# Fitting an antibody to a helical face of an AraC regulator

How can one binding surface satisfy exposed aromatic rings, aliphatic patches and charges of both signs? That is the problem posed by this largely helical site on an AraC transcriptional regulator from the Pseudomonas syringae group.

Target sequence, possibly a single domain: MTLQSKGSQFSDLHAWINANLSSDLSVSSLADFMKMSERTFARKYSEINSFTPSKMVEQIRLEASRHMLVTSRTPLKTIAIQCGLGSEATFIRSFVKNYAVTPGEYRARFRSNTGS

Starting antibody Fv: VH: QVQLQQSAAELARPGASVKMSCKASGYFYLYMVMHWVKQRPGQGLEWIGYIMMDISGAEYNQNFKDKTTLTADKSSSTAYMQLNSLTSEDSAVYYCARAMGLIPLAYWGQGTLVTVSA VL: DIVLTQSPASLAVSLGQRATISCRASESYGNSISATLNWFQQTPGQPPKLLIYGASDLASGVPARFSGSGSGTDFSLNIHPMEEDDTAMYFCQQSSFFGVTFGGGTKLEIK

Predicted starting complex, target first:
Amino acid sequence: MTLQSKGSQFSDLHAWINANLSSDLSVSSLADFMKMSERTFARKYSEINSFTPSKMVEQIRLEASRHMLVTSRTPLKTIAIQCGLGSEATFIRSFVKNYAVTPGEYRARFRSNTGS
Amino acid sequence: QVQLQQSAAELARPGASVKMSCKASGYFYLYMVMHWVKQRPGQGLEWIGYIMMDISGAEYNQNFKDKTTLTADKSSSTAYMQLNSLTSEDSAVYYCARAMGLIPLAYWGQGTLVTVSA
Amino acid sequence: DIVLTQSPASLAVSLGQRATISCRASESYGNSISATLNWFQQTPGQPPKLLIYGASDLASGVPARFSGSGSGTDFSLNIHPMEEDDTAMYFCQQSSFFGVTFGGGTKLEIK
Repeated sequence: MTLQSKGSQFSDLHAWINANLSSDLSVSSLADFMKMSERTFARKYSEINSFTPSKMVEQIRLEASRHMLVTSRTPLKTIAIQCGLGSEATFIRSFVKNYAVTPGEYRARFRSNTGS
Repeated sequence: QVQLQQSAAELARPGASVKMSCKASGYFYLYMVMHWVKQRPGQGLEWIGYIMMDISGAEYNQNFKDKTTLTADKSSSTAYMQLNSLTSEDSAVYYCARAMGLIPLAYWGQGTLVTVSA
Repeated sequence: DIVLTQSPASLAVSLGQRATISCRASESYGNSISATLNWFQQTPGQPPKLLIYGASDLASGVPARFSGSGSGTDFSLNIHPMEEDDTAMYFCQQSSFFGVTFGGGTKLEIK
């Protein structure tokens, strides 16, 4: 069996999440997108992926914020809103928890090194 | 589901260079950070470095800085690692592994075996 | 750089008993490195598989007999009850902004 056929099961969901970062991405909203009950969705998702749906949403949002930090001058408050990461303070705490540096320190290190 | 597909095994002579690839599939990543890890037979894991696929920015373990070059092709979701000036010490399995925002090295490729023999 | 020291290097445990593997970090970032301390299982010929992330959080699909604990610089992986499928190498791993460090590994076998 190839993952091409299985990959499409959640690939549309992940694309939708990436296109709707600031929206309601609760487990119920994700399950509705997949046309499943929450329980069925959470189980099937976790069986194929190493993380729960809510953990995956958090990771996708933080990955998007990292990208914005290194490719733009967008203020931290705006990044938090656009990525669905709450207040600037909440964004900073979540980012530090996951990257062990502040968003500002991350930006300073890598944005100047890209030459963009 | 994330899947990392690595290029085939390499047989090389001392002094040569090899370049291997790691292609990501499953769902879209413009923002992925790809790590590389070395494992000699029966040995532990050594971190080589990572590349940020979106900006092609790389960070290296100091021990590998002169041995390796990490590059990326964002449009094909493929990361590359080149090993230079091969010696028998470079005979190992080389893994790529994707960071998952919060948790680096959450997903691993199958490995590329490099064998260096005279 | 943070050095991770695993002990023991090799461990044999009877079926049904508890296996405990320790990982000690050479330093911490302030209070603790637990947010970035992870555990991996590796069977021969296979890539490592994530078991525990953030010191104590179980990865999806990993059996509940695996658990992680610890804080500061001292961490443990526990397996209880020990099963035949648990024969493997185990590694702790720590990530920072500047790099990744692995423990030396622990070979776990059935006694």

All structures and outcomes here are computed rather than measured, with each effect judged by comparing predicted interfaces. Binder residues are marked heavy or light and numbered sequentially along each chain, not by an antibody scheme. Each mutant is built on the best design so far, the incumbent.

## 1. Heavy M100F

Problem: Heavy Met100 rests against target Phe51 and Met56. What does an aromatic ring do here?

Solution: Predicted affinity holds about level, and the incumbent stays. The ring keeps target Phe51 and trades Met56 for Gln59, suggesting that either hydrophobic side chain serves.

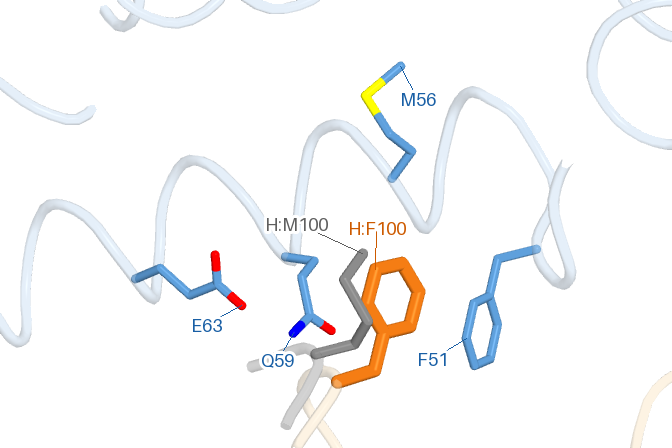
Heavy M100F, with the old side chain gray, the new one orange, and target Phe51, Met56, Gln59 and Glu63 blue. Dashes in these pictures mark polar contacts in a single prediction; the text goes by what most predictions agree on, which may be fewer bonds.

## 2. Heavy R98L and light Y53I/S60N

Problem: Heavy Arg98 forms a salt bridge with target Glu63. Light Tyr53 meets target Phe51, while light Ser60 touches target Ser46 and hydrogen-bonds to Ser50. How does replacing all three fare?

Solution: The mutant ranks lower. Both new light residues contact target Phe51, but heavy Leu98 finds no steady partner, and heavy Asp54 loses its salt bridge to target Arg66. Lost charge pairing is a plausible cause, though no substitution is isolated.

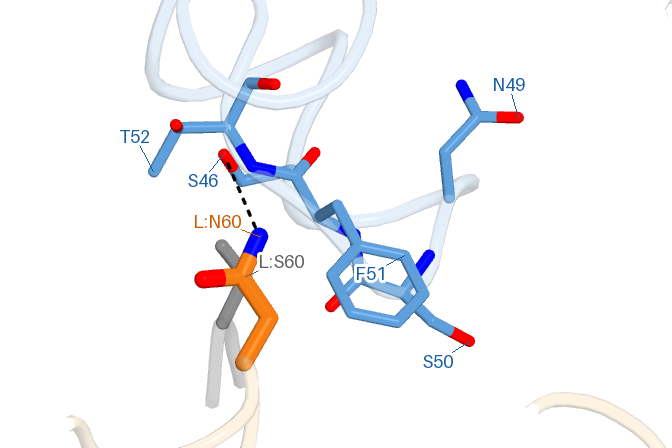
Light S60N beside target Ser46, Ser50 and Phe51.

## 3. Heavy Y31N/D54Y/L102E

Problem: Heavy Tyr31 lies against target Glu63, Ala64 and His67. Heavy Asp54 engages target Arg66 and His67, and heavy Leu102 touches target Leu62 and Asn98. What follows from redistributing rings and charges?

Solution: Predicted affinity falls sharply, and the mutant cannot be placed reliably on the target. Removing a salt bridge and ring packing while putting a carboxylate near a leucine probably costs too much.

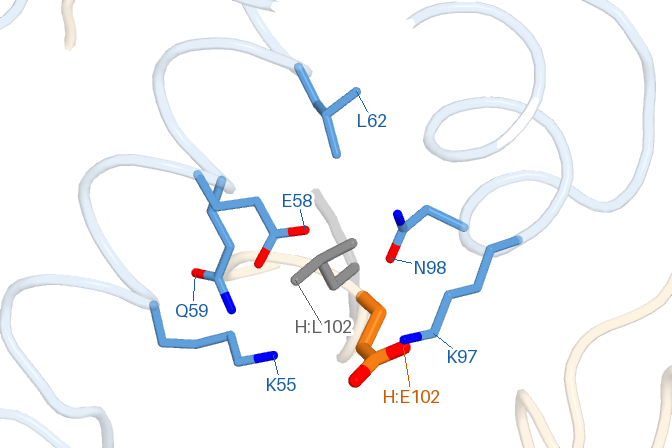
Heavy L102E, overlaid on the earlier pose, with target Gln59, Leu62 and Asn98.

## 4. Heavy P104N

Problem: Heavy Pro104, in CDR-H3, has no lasting contact with the target. Does a more flexible, polar residue matter?

Solution: The ranking is essentially unchanged, so proline stays. Asparagine also finds no partner, although heavy Tyr27 picks up target Met56. The loop apparently tolerates either residue.

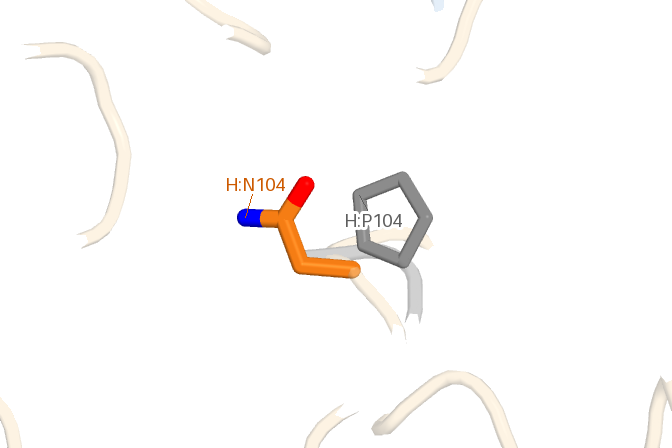
Heavy P104N, with no target residue near enough to draw.

## 5. Heavy F28N/M100Y/G101N

Problem: Heavy Phe28 has no steady contact, heavy Met100 meets target Phe51 and Met56, and heavy Gly101 grazes target Glu63, Asn98 and Tyr99. What if all three become more polar?

Solution: This mutant ranks far lower, with no dependable binding geometry. Since phenylalanine is tolerated at heavy position 100, a ring alone is an unlikely cause. Crowding at position 101 is one candidate, alongside the added hydroxyl and the loss of heavy Phe28.

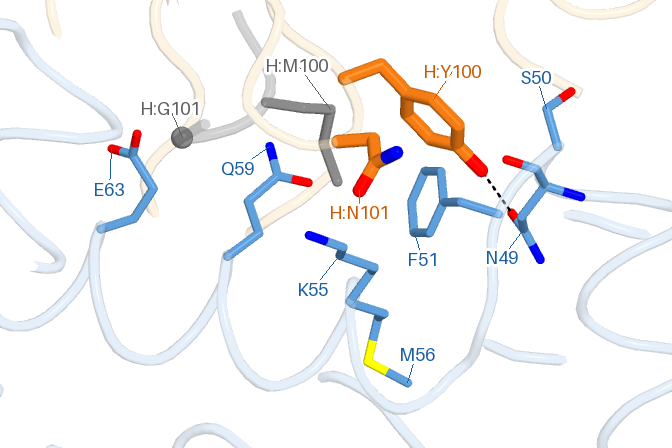
Heavy M100Y/G101N near target Phe51, Met56, Gln59 and Glu63.

## 6. Heavy Y27H/V33E/L102H

Problem: Heavy Tyr27 contacts target His14, heavy Val33 just reaches target Arg66, and heavy Leu102 meets target Leu62 and Asn98. How do two histidines and a glutamate compare?

Solution: Predicted affinity falls steeply, and the pose is uncertain. Glutamate near arginine looks attractive, but proximity does not guarantee a salt bridge. Histidine may also replace leucine's nonpolar surface poorly.

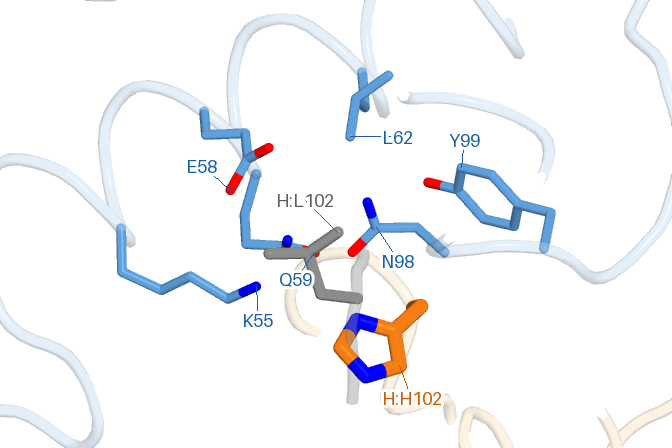
Heavy L102H with target Gln59, Leu62, Asn98 and Tyr99.

## 7. Heavy Y31S/D54Q and light Y53V

Problem: Heavy Tyr31 covers target Glu63, Ala64 and His67, heavy Asp54 pairs with target Arg66, and light Tyr53 touches target Phe51. What happens without the two rings and the charge?

Solution: The design ranks much lower, and no trustworthy pose emerges. As in mutant 3, heavy Tyr31 and Asp54 disappear together, hinting that at least one is an anchor.

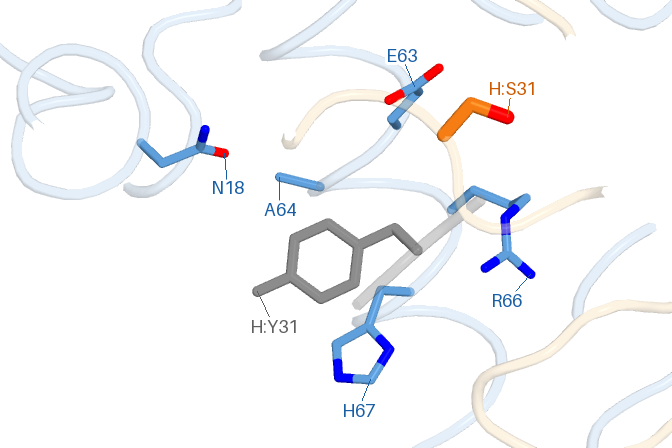
Heavy Y31S, overlaid on the earlier pose, with target Glu63, Ala64, Arg66 and His67.

## 8. Heavy V33I/I55V and light I33P

Problem: Heavy Val33 skims target Arg66, heavy Ile55 leans on target Val70 and Thr114, and light Ile33 has no stable contact. What does reshaping these nonpolar residues do?

Solution: Predicted affinity rises, and all three substitutions enter the incumbent. Heavy Ile33 now presses against target Arg66, while heavy Val55 makes only glancing contacts. Heavy Leu102 gains target Phe95, heavy Ile103 gains target Gln59, and light Tyr29 gains target Ala100. Better overall packing may be responsible, but the credit cannot be divided.

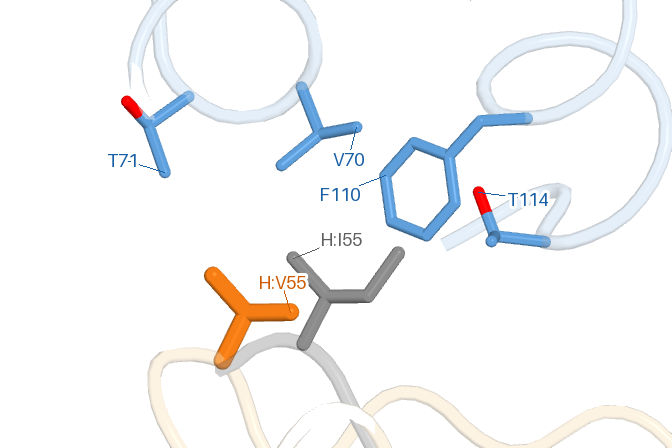
Heavy I55V beside target Val70, Thr71, Phe110 and Thr114.

## 9. Heavy M32A

Problem: Heavy Met32 only brushes target Glu63. What comes of trimming it to a methyl group?

Solution: The mutant ranks higher and becomes the incumbent. Alanine makes no steady contact, but the pose shifts. The backbone hydrogen bond to target Gln59 passes from heavy Leu102 to Gly101, light Phe97 regains target Phe110, and heavy Leu102 leaves target Leu62 and Phe95. These mixed changes do not clearly explain the gain.

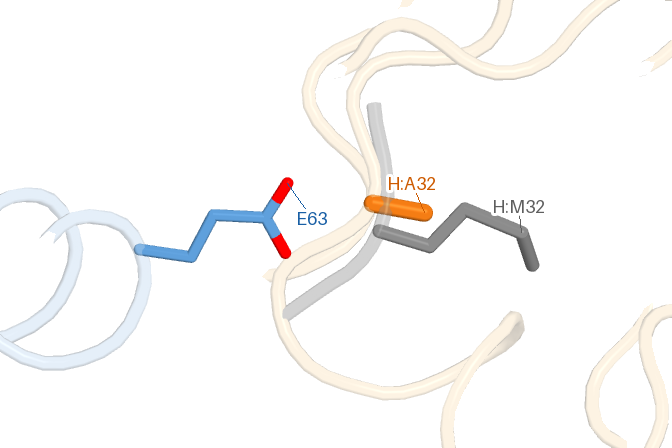
Heavy M32A next to target Glu63.

## 10. Light F97G

Problem: Light Phe97 sits against target Val101, Arg109 and Phe110. What happens with no side chain at all?

Solution: Predicted affinity rises, and glycine is carried forward. In a shifted pose, its backbone hydrogen-bonds to that of target Tyr99. Heavy Tyr29, Met52 and Glu59 gain packing against target Ile60, Arg66 and Phe110 respectively, though heavy Tyr27 and Glu59 lose other contacts. Removing the ring probably lets the main chains approach each other.

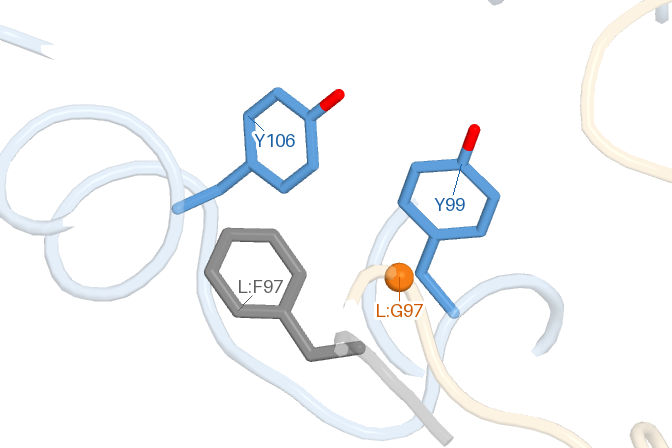
Light F97G, with the old binder overlaid on the new pose, near target Tyr99 and Tyr106.

## 11. Heavy L102V and light S96D/G97I

Problem: Heavy Leu102 now nestles among target Leu62, Arg66, Phe95, Asn98 and Tyr99. Light Ser96 grazes target Tyr99 and Ala100, and light Gly97 bonds to that tyrosine's backbone. How do two branched residues and an acid fare?

Solution: Predicted affinity falls a long way. The pose moves, and of those neighbours heavy Val102 keeps only target Asn98 and Tyr99. Light Ile97 takes up the former phenylalanine's contacts without the backbone bond, light Asp96 finds no partner, and heavy Glu59 loses its salt bridge to target Arg109. Shorter reach at heavy 102 and renewed bulk at light 97 may both contribute.

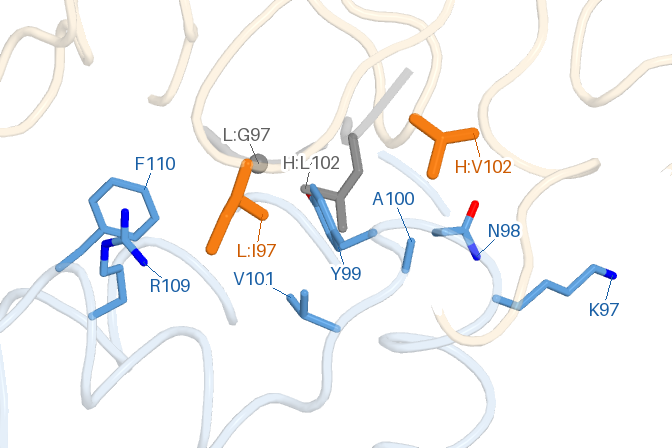
Heavy L102V and light G97I, with the old binder overlaid on the new pose, near target Asn98, Tyr99, Val101 and Phe110.

## 12. Heavy Y29L/Y31H and light G97R

Problem: Heavy Tyr29 contacts target Met56, Ile60 and Glu63, heavy Tyr31 covers target Glu63, Ala64 and His67, and light Gly97 bonds to target Tyr99. What do leucine, histidine and arginine bring?

Solution: The mutant ranks lower. Heavy His31 preserves the tyrosine's contacts, but heavy Leu29 disengages, and light Arg97 exchanges the backbone bond for contact with target Val101 as the pose shifts. The latter two substitutions are the likelier causes.

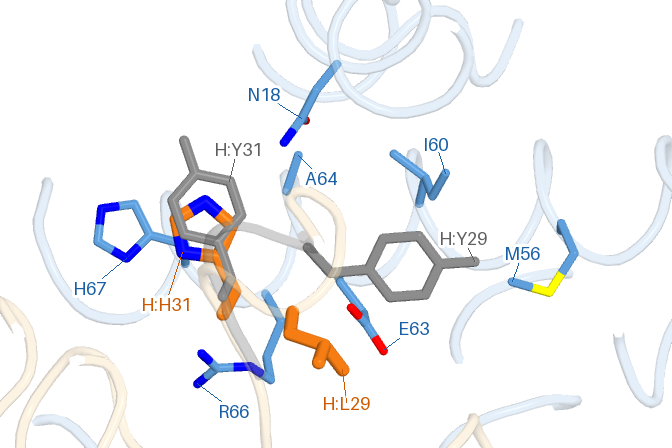
Heavy Y29L/Y31H with target Met56, Ile60, Glu63 and His67.

## 13. Heavy G101S/A106I and light A59G

Problem: Heavy Gly101 faintly touches target Gln59 and Glu63, heavy Ala106 meets target Phe51, and light Ala59 skims target Ser50. What results from enlarging two and shrinking one?

Solution: Predicted affinity falls. Heavy Ser101 hydrogen-bonds to the backbone of target Gln59 and contacts Leu62 and Tyr99, while heavy Ile106 adds target Ser50 and light Gly59 has no steady contact. However, heavy Leu102 loses target Leu62, Phe95 and Tyr99, so serine may be displacing a more valuable neighbour.

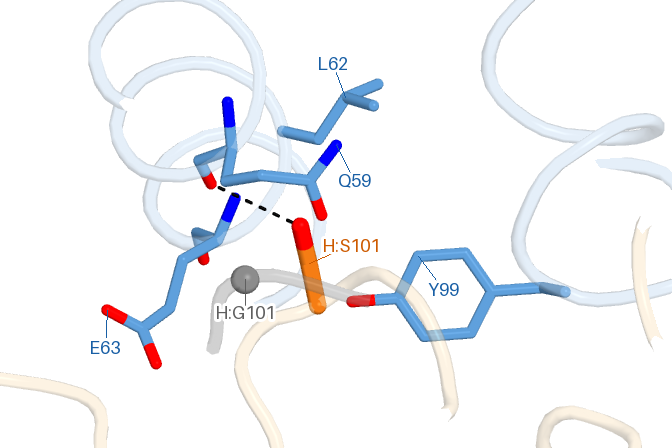
Heavy G101S among target Gln59, Leu62, Glu63 and Tyr99.

## 14. Light S96T

Problem: Light Ser96 lies just within reach of target Tyr99 and Ala100. Does an extra methyl group count?

Solution: The mutant ranks about the same, and the incumbent stands. Threonine settles against target Ala100, a contact apparently too minor to matter.

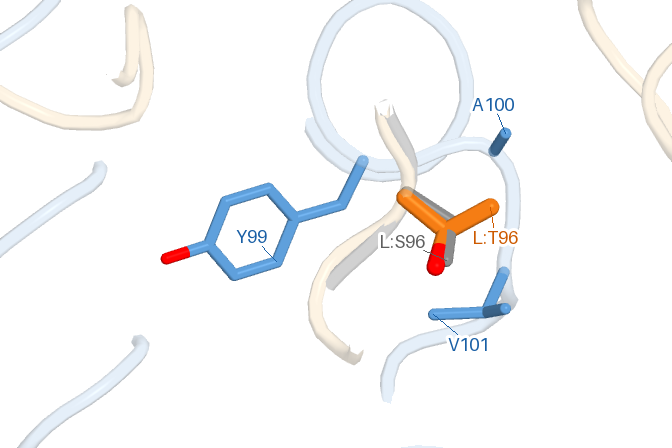
Light S96T beside target Tyr99, Ala100 and Val101.

## What this target wants

The best design carries heavy M32A/V33I/I55V and light I33P/F97G, and ranks far higher than the start.

Final sequence: VH: QVQLQQSAAELARPGASVKMSCKASGYFYLYAIMHWVKQRPGQGLEWIGYIMMDVSGAEYNQNFKDKTTLTADKSSSTAYMQLNSLTSEDSAVYYCARAMGLIPLAYWGQGTLVTVSA VL: DIVLTQSPASLAVSLGQRATISCRASESYGNSPSATLNWFQQTPGQPPKLLIYGASDLASGVPARFSGSGSGTDFSLNIHPMEEDDTAMYFCQQSSGFGVTFGGGTKLEIK

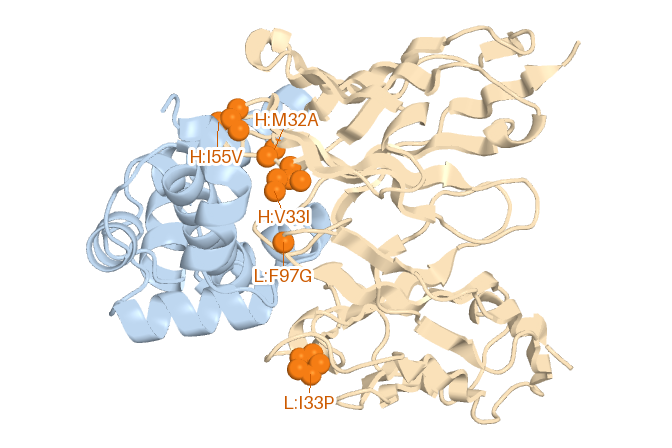
The final complex, with the target pale blue, the binder pale orange and side chains that differ from the start as orange spheres.

The predictions favor leucine at heavy 102, reaching target Leu62, Phe95 and Tyr99, and tyrosines at heavy 29 and 31 along the helix bearing target Glu63. Target Phe51 takes hydrophobic neighbours: heavy Met100 (or phenylalanine), Ala106 and Tyr107, plus light Leu50 and Tyr53. Acids at heavy 54 and 59 complement target Arg66 and Arg109.

They also favor small residues at heavy 32 and light 97, the only individually isolated gains. Light Gly97 bonds to the target backbone, while light Phe98 covers the patch around target Val101 and Phe110 that light Phe97 contacts at the start.

The predictions discourage shortening heavy Leu102 or making it polar, enlarging heavy Gly101, restoring bulk at light 97, and removing heavy Tyr31, Asp54 or Arg98. Most of these cautions come from combined substitutions, so each remains an inference.